# Fitting a minibinder to the greasy and charged face of a response regulator

How does a small protein cover an oily patch that is bordered by charges? Burying hydrocarbon is generally favorable, but stripping water from a charged group is costly unless a suitable partner takes its place. This site, on a response regulator from a Lentisphaeria bacterium, presents both kinds of surface to a helical minibinder of 74 residues.

The target, possibly one domain of a larger protein: MDVVIVDDALLIQMHLKSFFKNVMKYNVVATGNDGIAAVELYKDFKPDLLTLDLSMPNKNGTDALREILEFDPKARVIICSAITDANKITETLNMGACCYIKKPLIFSDPEYILQIKEDIAEALED

The starting binder: SLEEARNEKLKEKIRPKWERFIEEAAKFGSKKAKKLVSYIKKQIERLKKLKEKDDIIILFLMVKRKFELFMEAQ

Backbone model:
């Protein structure tokens, strides 16, 4: 499983890299820090999944999600966001995001890690 | 609190929809159908523990997506 991580926070990128490498045993092939990078990296790498922050500069995550899914309707995009607005959650999942993970990432809690691992594995078993 | 009561009412609306998903999926009898039924039953137990509206909505939509994709593949 190849993963692209897109988030403008370096600490989030670090935590997600460690999680995918050590918990999921997935290969992180690239990281990006804005919505333009999200679209370009998806096209370049065609990863098995891409994690996407919604609050990024230049191109917001919702617009990037739309463009990725227009390019590849089979794209597996996981939202990782601090946004908890019900309308935004509903919008992105109805657009075709396969999972929504709220920040903060509580990777100090083993039970939380296991739940996130299960949620991602289920989302990818389409 | 009032927010807590609204969230419990939301869960009460969700559970019958998931029980219907289980019934529809179970009709197929396949290995994938049994796996989906088991998954939804597990999410029913998880739903009981959730307190925040956003967590409830996320879980509902993820379960709905899994069910809809299963049905489309049939």
């Amino acid at each position: 499983m190849d993963v692209v991580i897109v988030d403008d926070a370096l600490l989030i990128q670090m935590h997600l890299k460690s999680f995918f490498k050590n918990v999921m045993k997935y290969n992180v092939v690239a990281t990006g820090n804005d919505g333009i990078a999200a679209v370009e990296l998806y096209k370049d790498f065609k990863p098995d999944l891409l994690t996407l922050d919604l609050s990024m500069p230049n191109k917001n995550g919702t617009d990037a999600l739309r463009e990725i899914l227009e390019f590849d309707p089979k794209a597996r995009v996981i939202i990782c966001s601090a946004i908890t607005d019900a309308n935004k959650i509903t919008e992105t999942l109805n657009m075709g995001a396969c999972c929504y993970i709220k920040k903060p990432l509580i990777f100090s809690d083993p039970e939380y890690i296991l739940q996130i691992k299960e949620d991602i594995a289920e989302a990818l078993e389409d | 609190s009032l927010e807590e009561a609204r969230n419990e009412k939301l869960k009460e609306k969700i559970r019958p929809k998931w029980e219907r998903f289980i019934e529809e999926a179970a009709k197929f009898g396949s290995k994938k159908a049994k796996k989906l039924v088991s998954y939804i039953k597990k999410q029913i137990e998880r739903l009981k523990k959730l307190k925040e509206k956003d967590d409830i909505i996320i879980l509902f939509l993820m379960v709905k997506r899994k069910f809809e994709l299963f049905m489309e593949a049939q």

Every structure and outcome here is computed, and none has been confirmed by experiment.

At the start, the binder's third helix lays I58 and L61 against target residues including I89, L93 and Y100. Nearby, binder D54 and D55 pair with target K102, while basic residues on the second and third helices face a run of target acids. Each candidate makes a substitution in the working design, the best sequence so far.

## 1. K66E

Might K66E, on the third helix, be expected to bind more poorly? Yes, poorer binding is expected.

The lysine forms a salt bridge with target E122 and hydrogen-bonds to its backbone. Glutamate gives up both and sits near the like charge of target D126, and the binder shifts. Lost attraction and new repulsion probably both contribute.

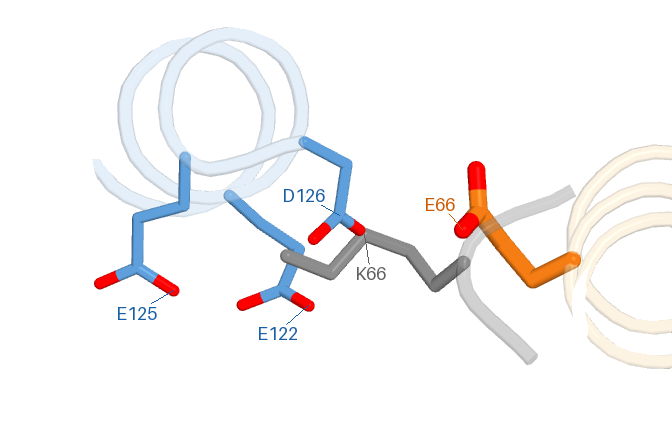
K66E near target E122, E125 and D126, with the old side chain gray, the new one orange and target residues blue. Each close-up shows one of several predicted models, with close polar atoms joined by dashes; the discussion ignores those that don't recur across predictions.

## 2. L61P

Is predicted binding worse or better with L61P? Worse.

Leucine on the third helix rests against target T90 and L93, whereas proline keeps only L93. Proline also lacks the backbone NH that a helix uses for hydrogen bonding, so it may disturb the helix as well.

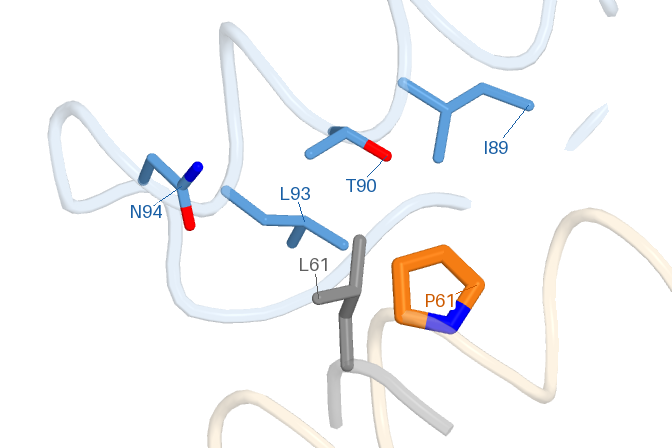
L61P beside target I89, T90, L93 and N94.

## 3. S38A

Does S38A reduce the binder's predicted affinity? No, it leaves it about as is.

Neither serine nor alanine at this second-helix position makes lasting contact with the target, which may be why the hydroxyl is dispensable. The working design keeps its serine.

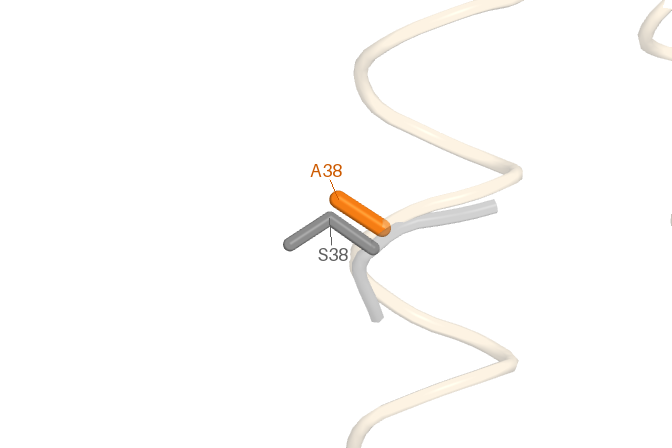
S38A, with no target residue close enough to draw.

## 4. F21R

Should we expect the F21R variant to bind more poorly? No, modelled binding is similar.

This first-helix position does not engage the target with either side chain. The binder does shift: its L61 gains target A86 and I89, while its D54 exchanges a salt bridge to target K102 for a hydrogen bond to T84. With no clear net benefit, the substitution is set aside.

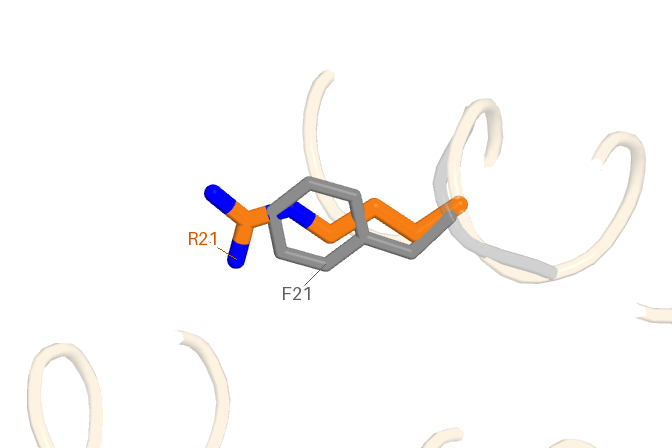
F21R, with the old binder laid onto the new pose and no target residue near enough to draw.

## 5. R65W

Is computed binding worse or better with R65W? Worse.

Arginine on the third helix touches target C98 and pairs with D126. Tryptophan keeps C98 and adds packing and a backbone hydrogen bond at target L93, but cannot form the salt bridge. Binder D54 also loses its bridge to target K102. The new contacts apparently fail to repay these losses.

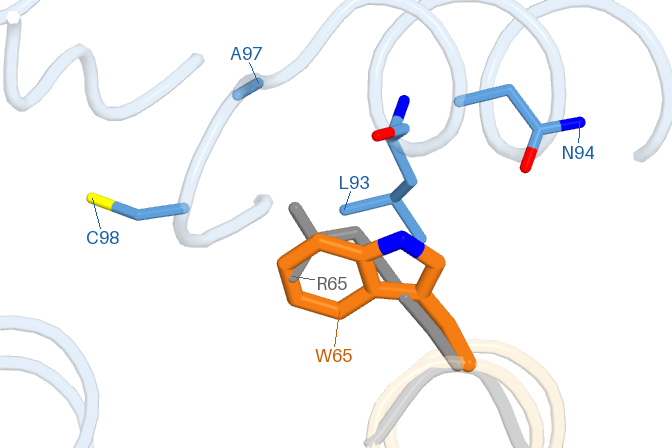
R65W near target L93, N94, A97 and C98, with the old binder laid onto the new pose.

## 6. L61R

Does L61R reduce the modelled affinity? Yes, it does.

Like proline, arginine holds on to target L93 but loses T90. Arginine is comfortable in helices, so the shared result suggests that leucine's nonpolar fit is what this spot favors.

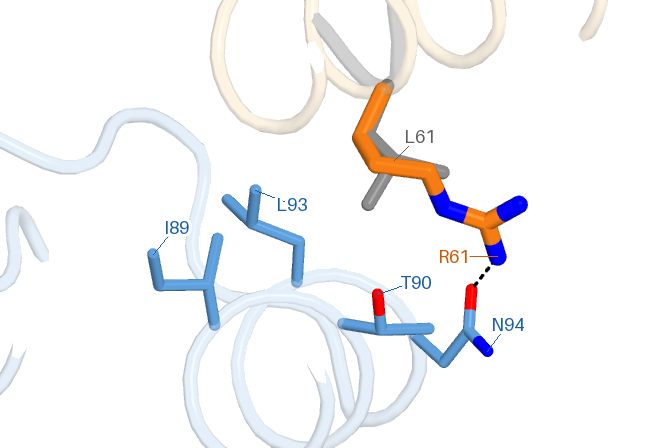
L61R facing target I89, T90, L93 and N94.

## 7. K66L

Might K66L be expected to weaken binding? Yes, weaker binding is predicted.

Leucine still leans on target E122, but without lysine's salt bridge or hydrogen bond. The binder shifts, and its K32 reaches target D126. Since leucine adds no repulsion, losing the positive charge seems to carry a cost of its own.

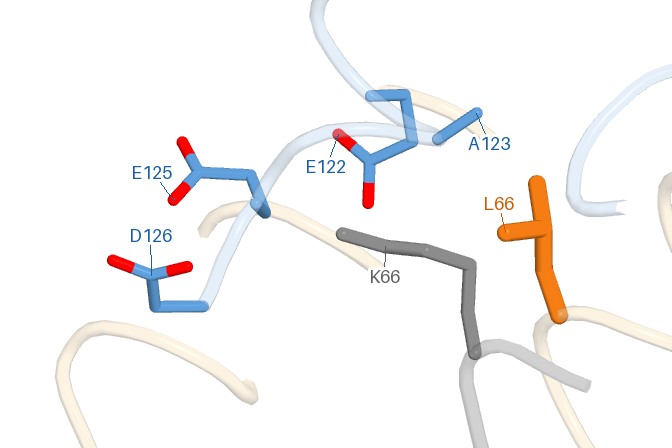
K66L beside target E122, A123, E125 and D126.

## 8. I58W

Is predicted binding worse or better with I58W? Far worse.

Isoleucine on the third helix nestles among target I89, Y100 and K102. Tryptophan hydrogen-bonds to the Y100 backbone but keeps only the packing against K102. Its broad ring is probably too bulky for the space that isoleucine fills.

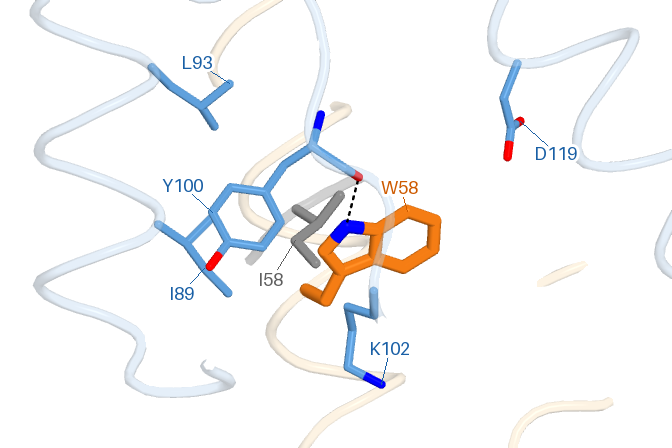
I58W among target I89, L93, Y100, K102 and D119.

## 9. I58F

Does I58F lower the computed affinity? Yes, by a large margin.

Where isoleucine has a defined seat against target I89, Y100 and K102, the phenylalanine variant cannot be placed reliably, so its contacts cannot be interpreted. Together, the two aromatic candidates suggest that a hydrophobic residue here also needs a compact shape.

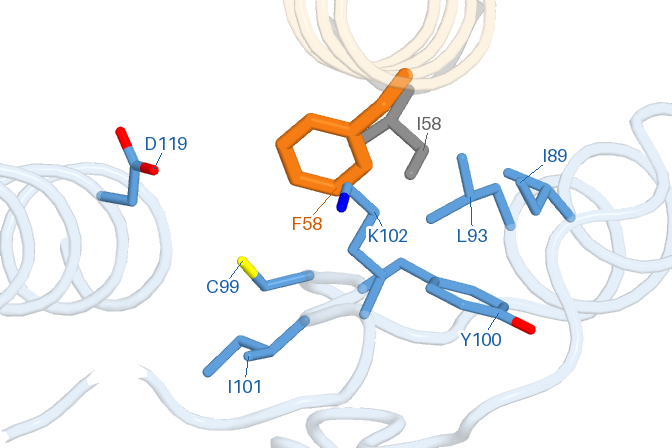
I58F with nearby target residues including I89, L93, Y100 and K102.

## 10. R46D

Would R46D be expected to bind more poorly? Yes, much poorer binding is expected.

From the second helix, arginine lies against target Q115 and forms a salt bridge with D119. Aspartate hydrogen-bonds to Q115, but loses the bridge and brings negative charge close to target E118, and the pose moves. An acid appears badly matched to this acidic stretch.

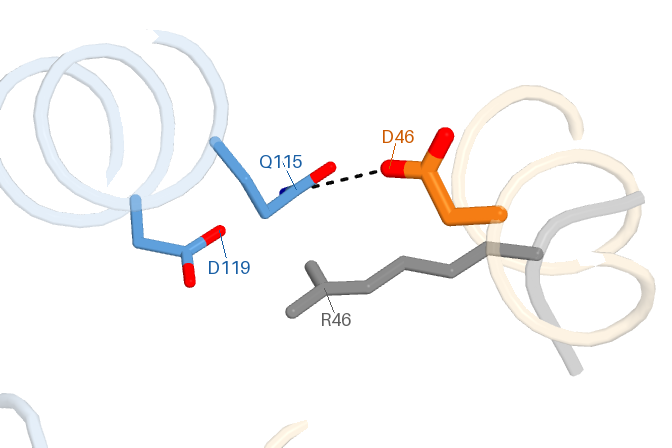
R46D opposite target Q115 and D119.

## 11. L36Q

Is modelled binding worse or better with L36Q? Better, and this candidate replaces the starting sequence as the working design.

Neither residue at this second-helix position holds a contact with the target. The binder shifts so that its L61 gains target A86 and I89, its D54 lets go of target K102 and hydrogen-bonds to T84, and its I57 eases off target A86. The same changes accompany F21R and R46D, however, so they do not explain the gain.

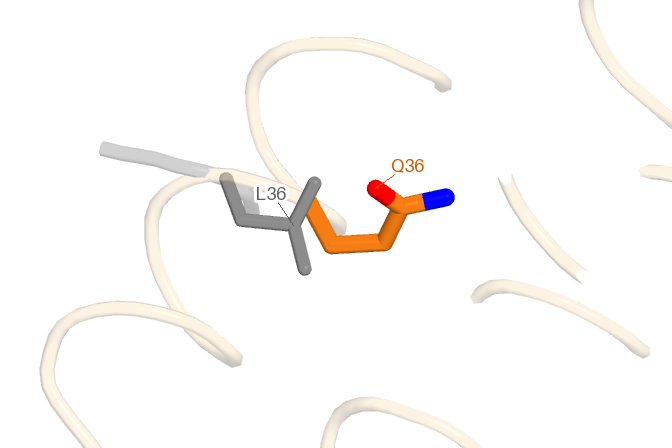
L36Q, with no target residue within drawing range.

## 12. K66R

Does K66R reduce the predicted affinity of the new working design? No, it stays about the same.

Lysine's salt bridge to target E122 gives way to arginine's packing and backbone hydrogen bond with that residue. A long, positive side chain near the acids may matter more than one particular bridge. Lysine stays.

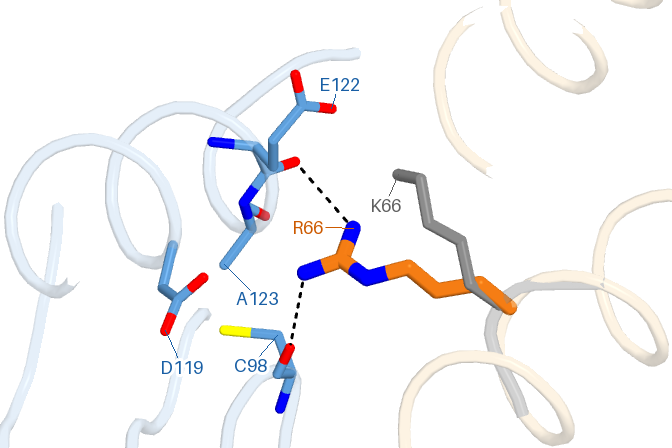
K66R near target C98, D119, E122 and A123.

## 13. R46A

Might the R46A variant be expected to bind more poorly? Yes, the predicted loss is large.

Alanine only grazes target Q115 and cannot pair with D119. It introduces no negative charge, which suggests that arginine's own contacts are valuable.

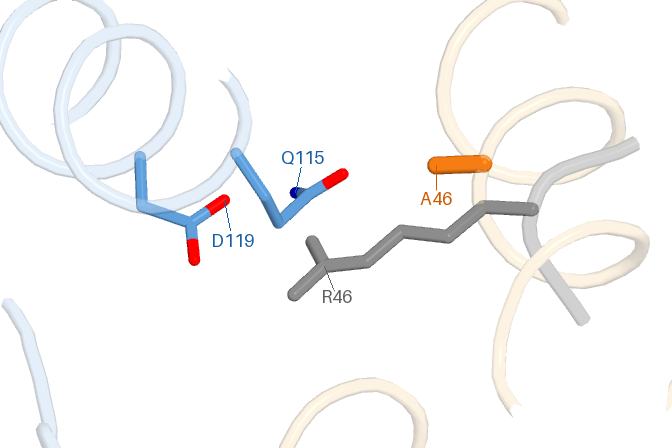
R46A across from target Q115 and D119.

## 14. K66A

Is binding predicted to be worse or better with K66A? Worse.

The salt bridge to target E122 disappears, and alanine finds no lasting contact in its place. Glutamate, leucine and alanine all fall short where arginine holds level, which points to a preference for positive charge.

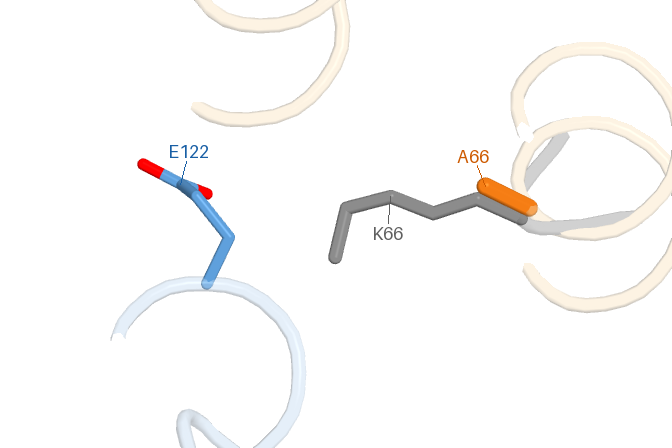
K66A beside target E122.

## 15. R46Q

Does R46Q reduce the expected affinity? Yes, though less severely than alanine does.

Glutamine preserves the packing against target Q115 but not the salt bridge with D119. Set beside alanine and aspartate, it suggests that arginine contributes through both reach and charge.

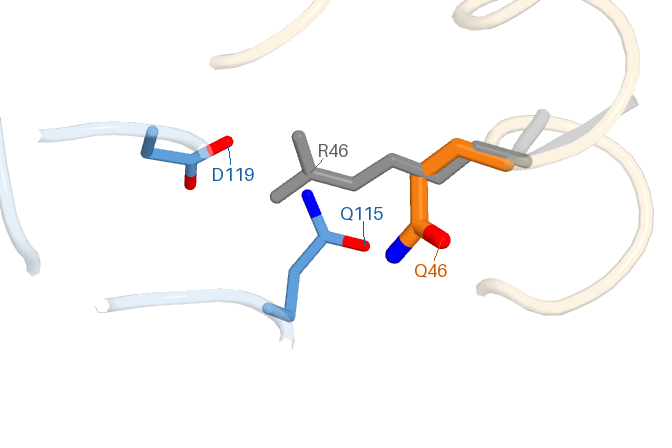
R46Q facing target Q115 and D119.

## 16. I57T

Might I57T be expected to bind more poorly? No, it is predicted to bind better, and it joins L36Q in the working design.

On the third helix, isoleucine and threonine alike only brush target A86. A smaller, more polar residue may suit the rim of the interface, but the contacts leave the gain unexplained.

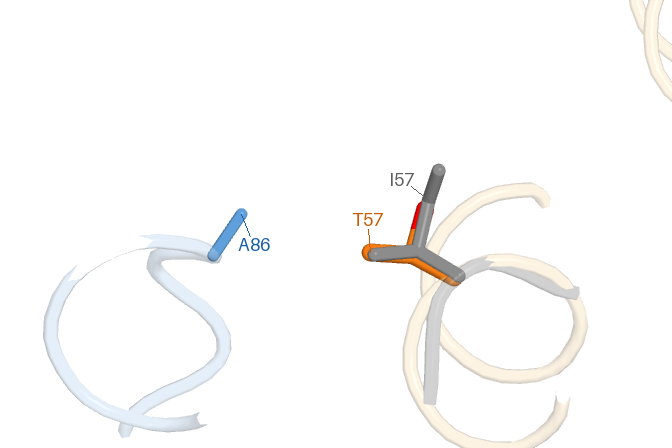
I57T next to target A86.

## What this target wants from a binder

The best design overall is L36Q+I57T. It is predicted to bind better than the start, and its interface is modelled with confidence.

Its sequence: SLEEARNEKLKEKIRPKWERFIEEAAKFGSKKAKKQVSYIKKQIERLKKLKEKDDITILFLMVKRKFELFMEAQ

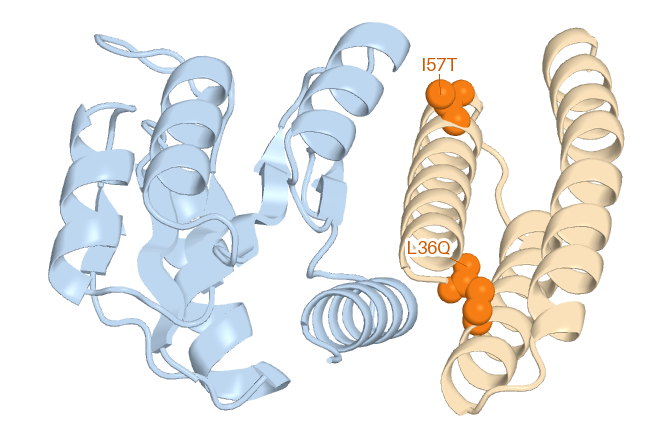
The whole final complex, with the target pale blue, the binder pale orange and the side chains changed by L36Q+I57T as orange spheres.

The predictions favor aliphatic side chains on the nonpolar patch: a compact isoleucine at binder position 58 against target I89, Y100 and K102, and leucine at 61, which ends up against target A86 and I89. Along the acidic edge they favor long, positive side chains, with arginine at binder position 46 for target D119 and lysine or arginine at 66 for target E122. Arginine is also preferred to tryptophan at binder position 65, although its final partner is target L93 rather than an acid.

Binder Y39, D54, D55 and M62 complete the interface, but no candidate tests them. The predicted gains come from polar residues at binder positions with little or no target contact, glutamine at 36 and threonine at 57. The predictions argue against aromatic rings at 58, proline or arginine at 61, and removing or reversing the positive charge at 46 or 66.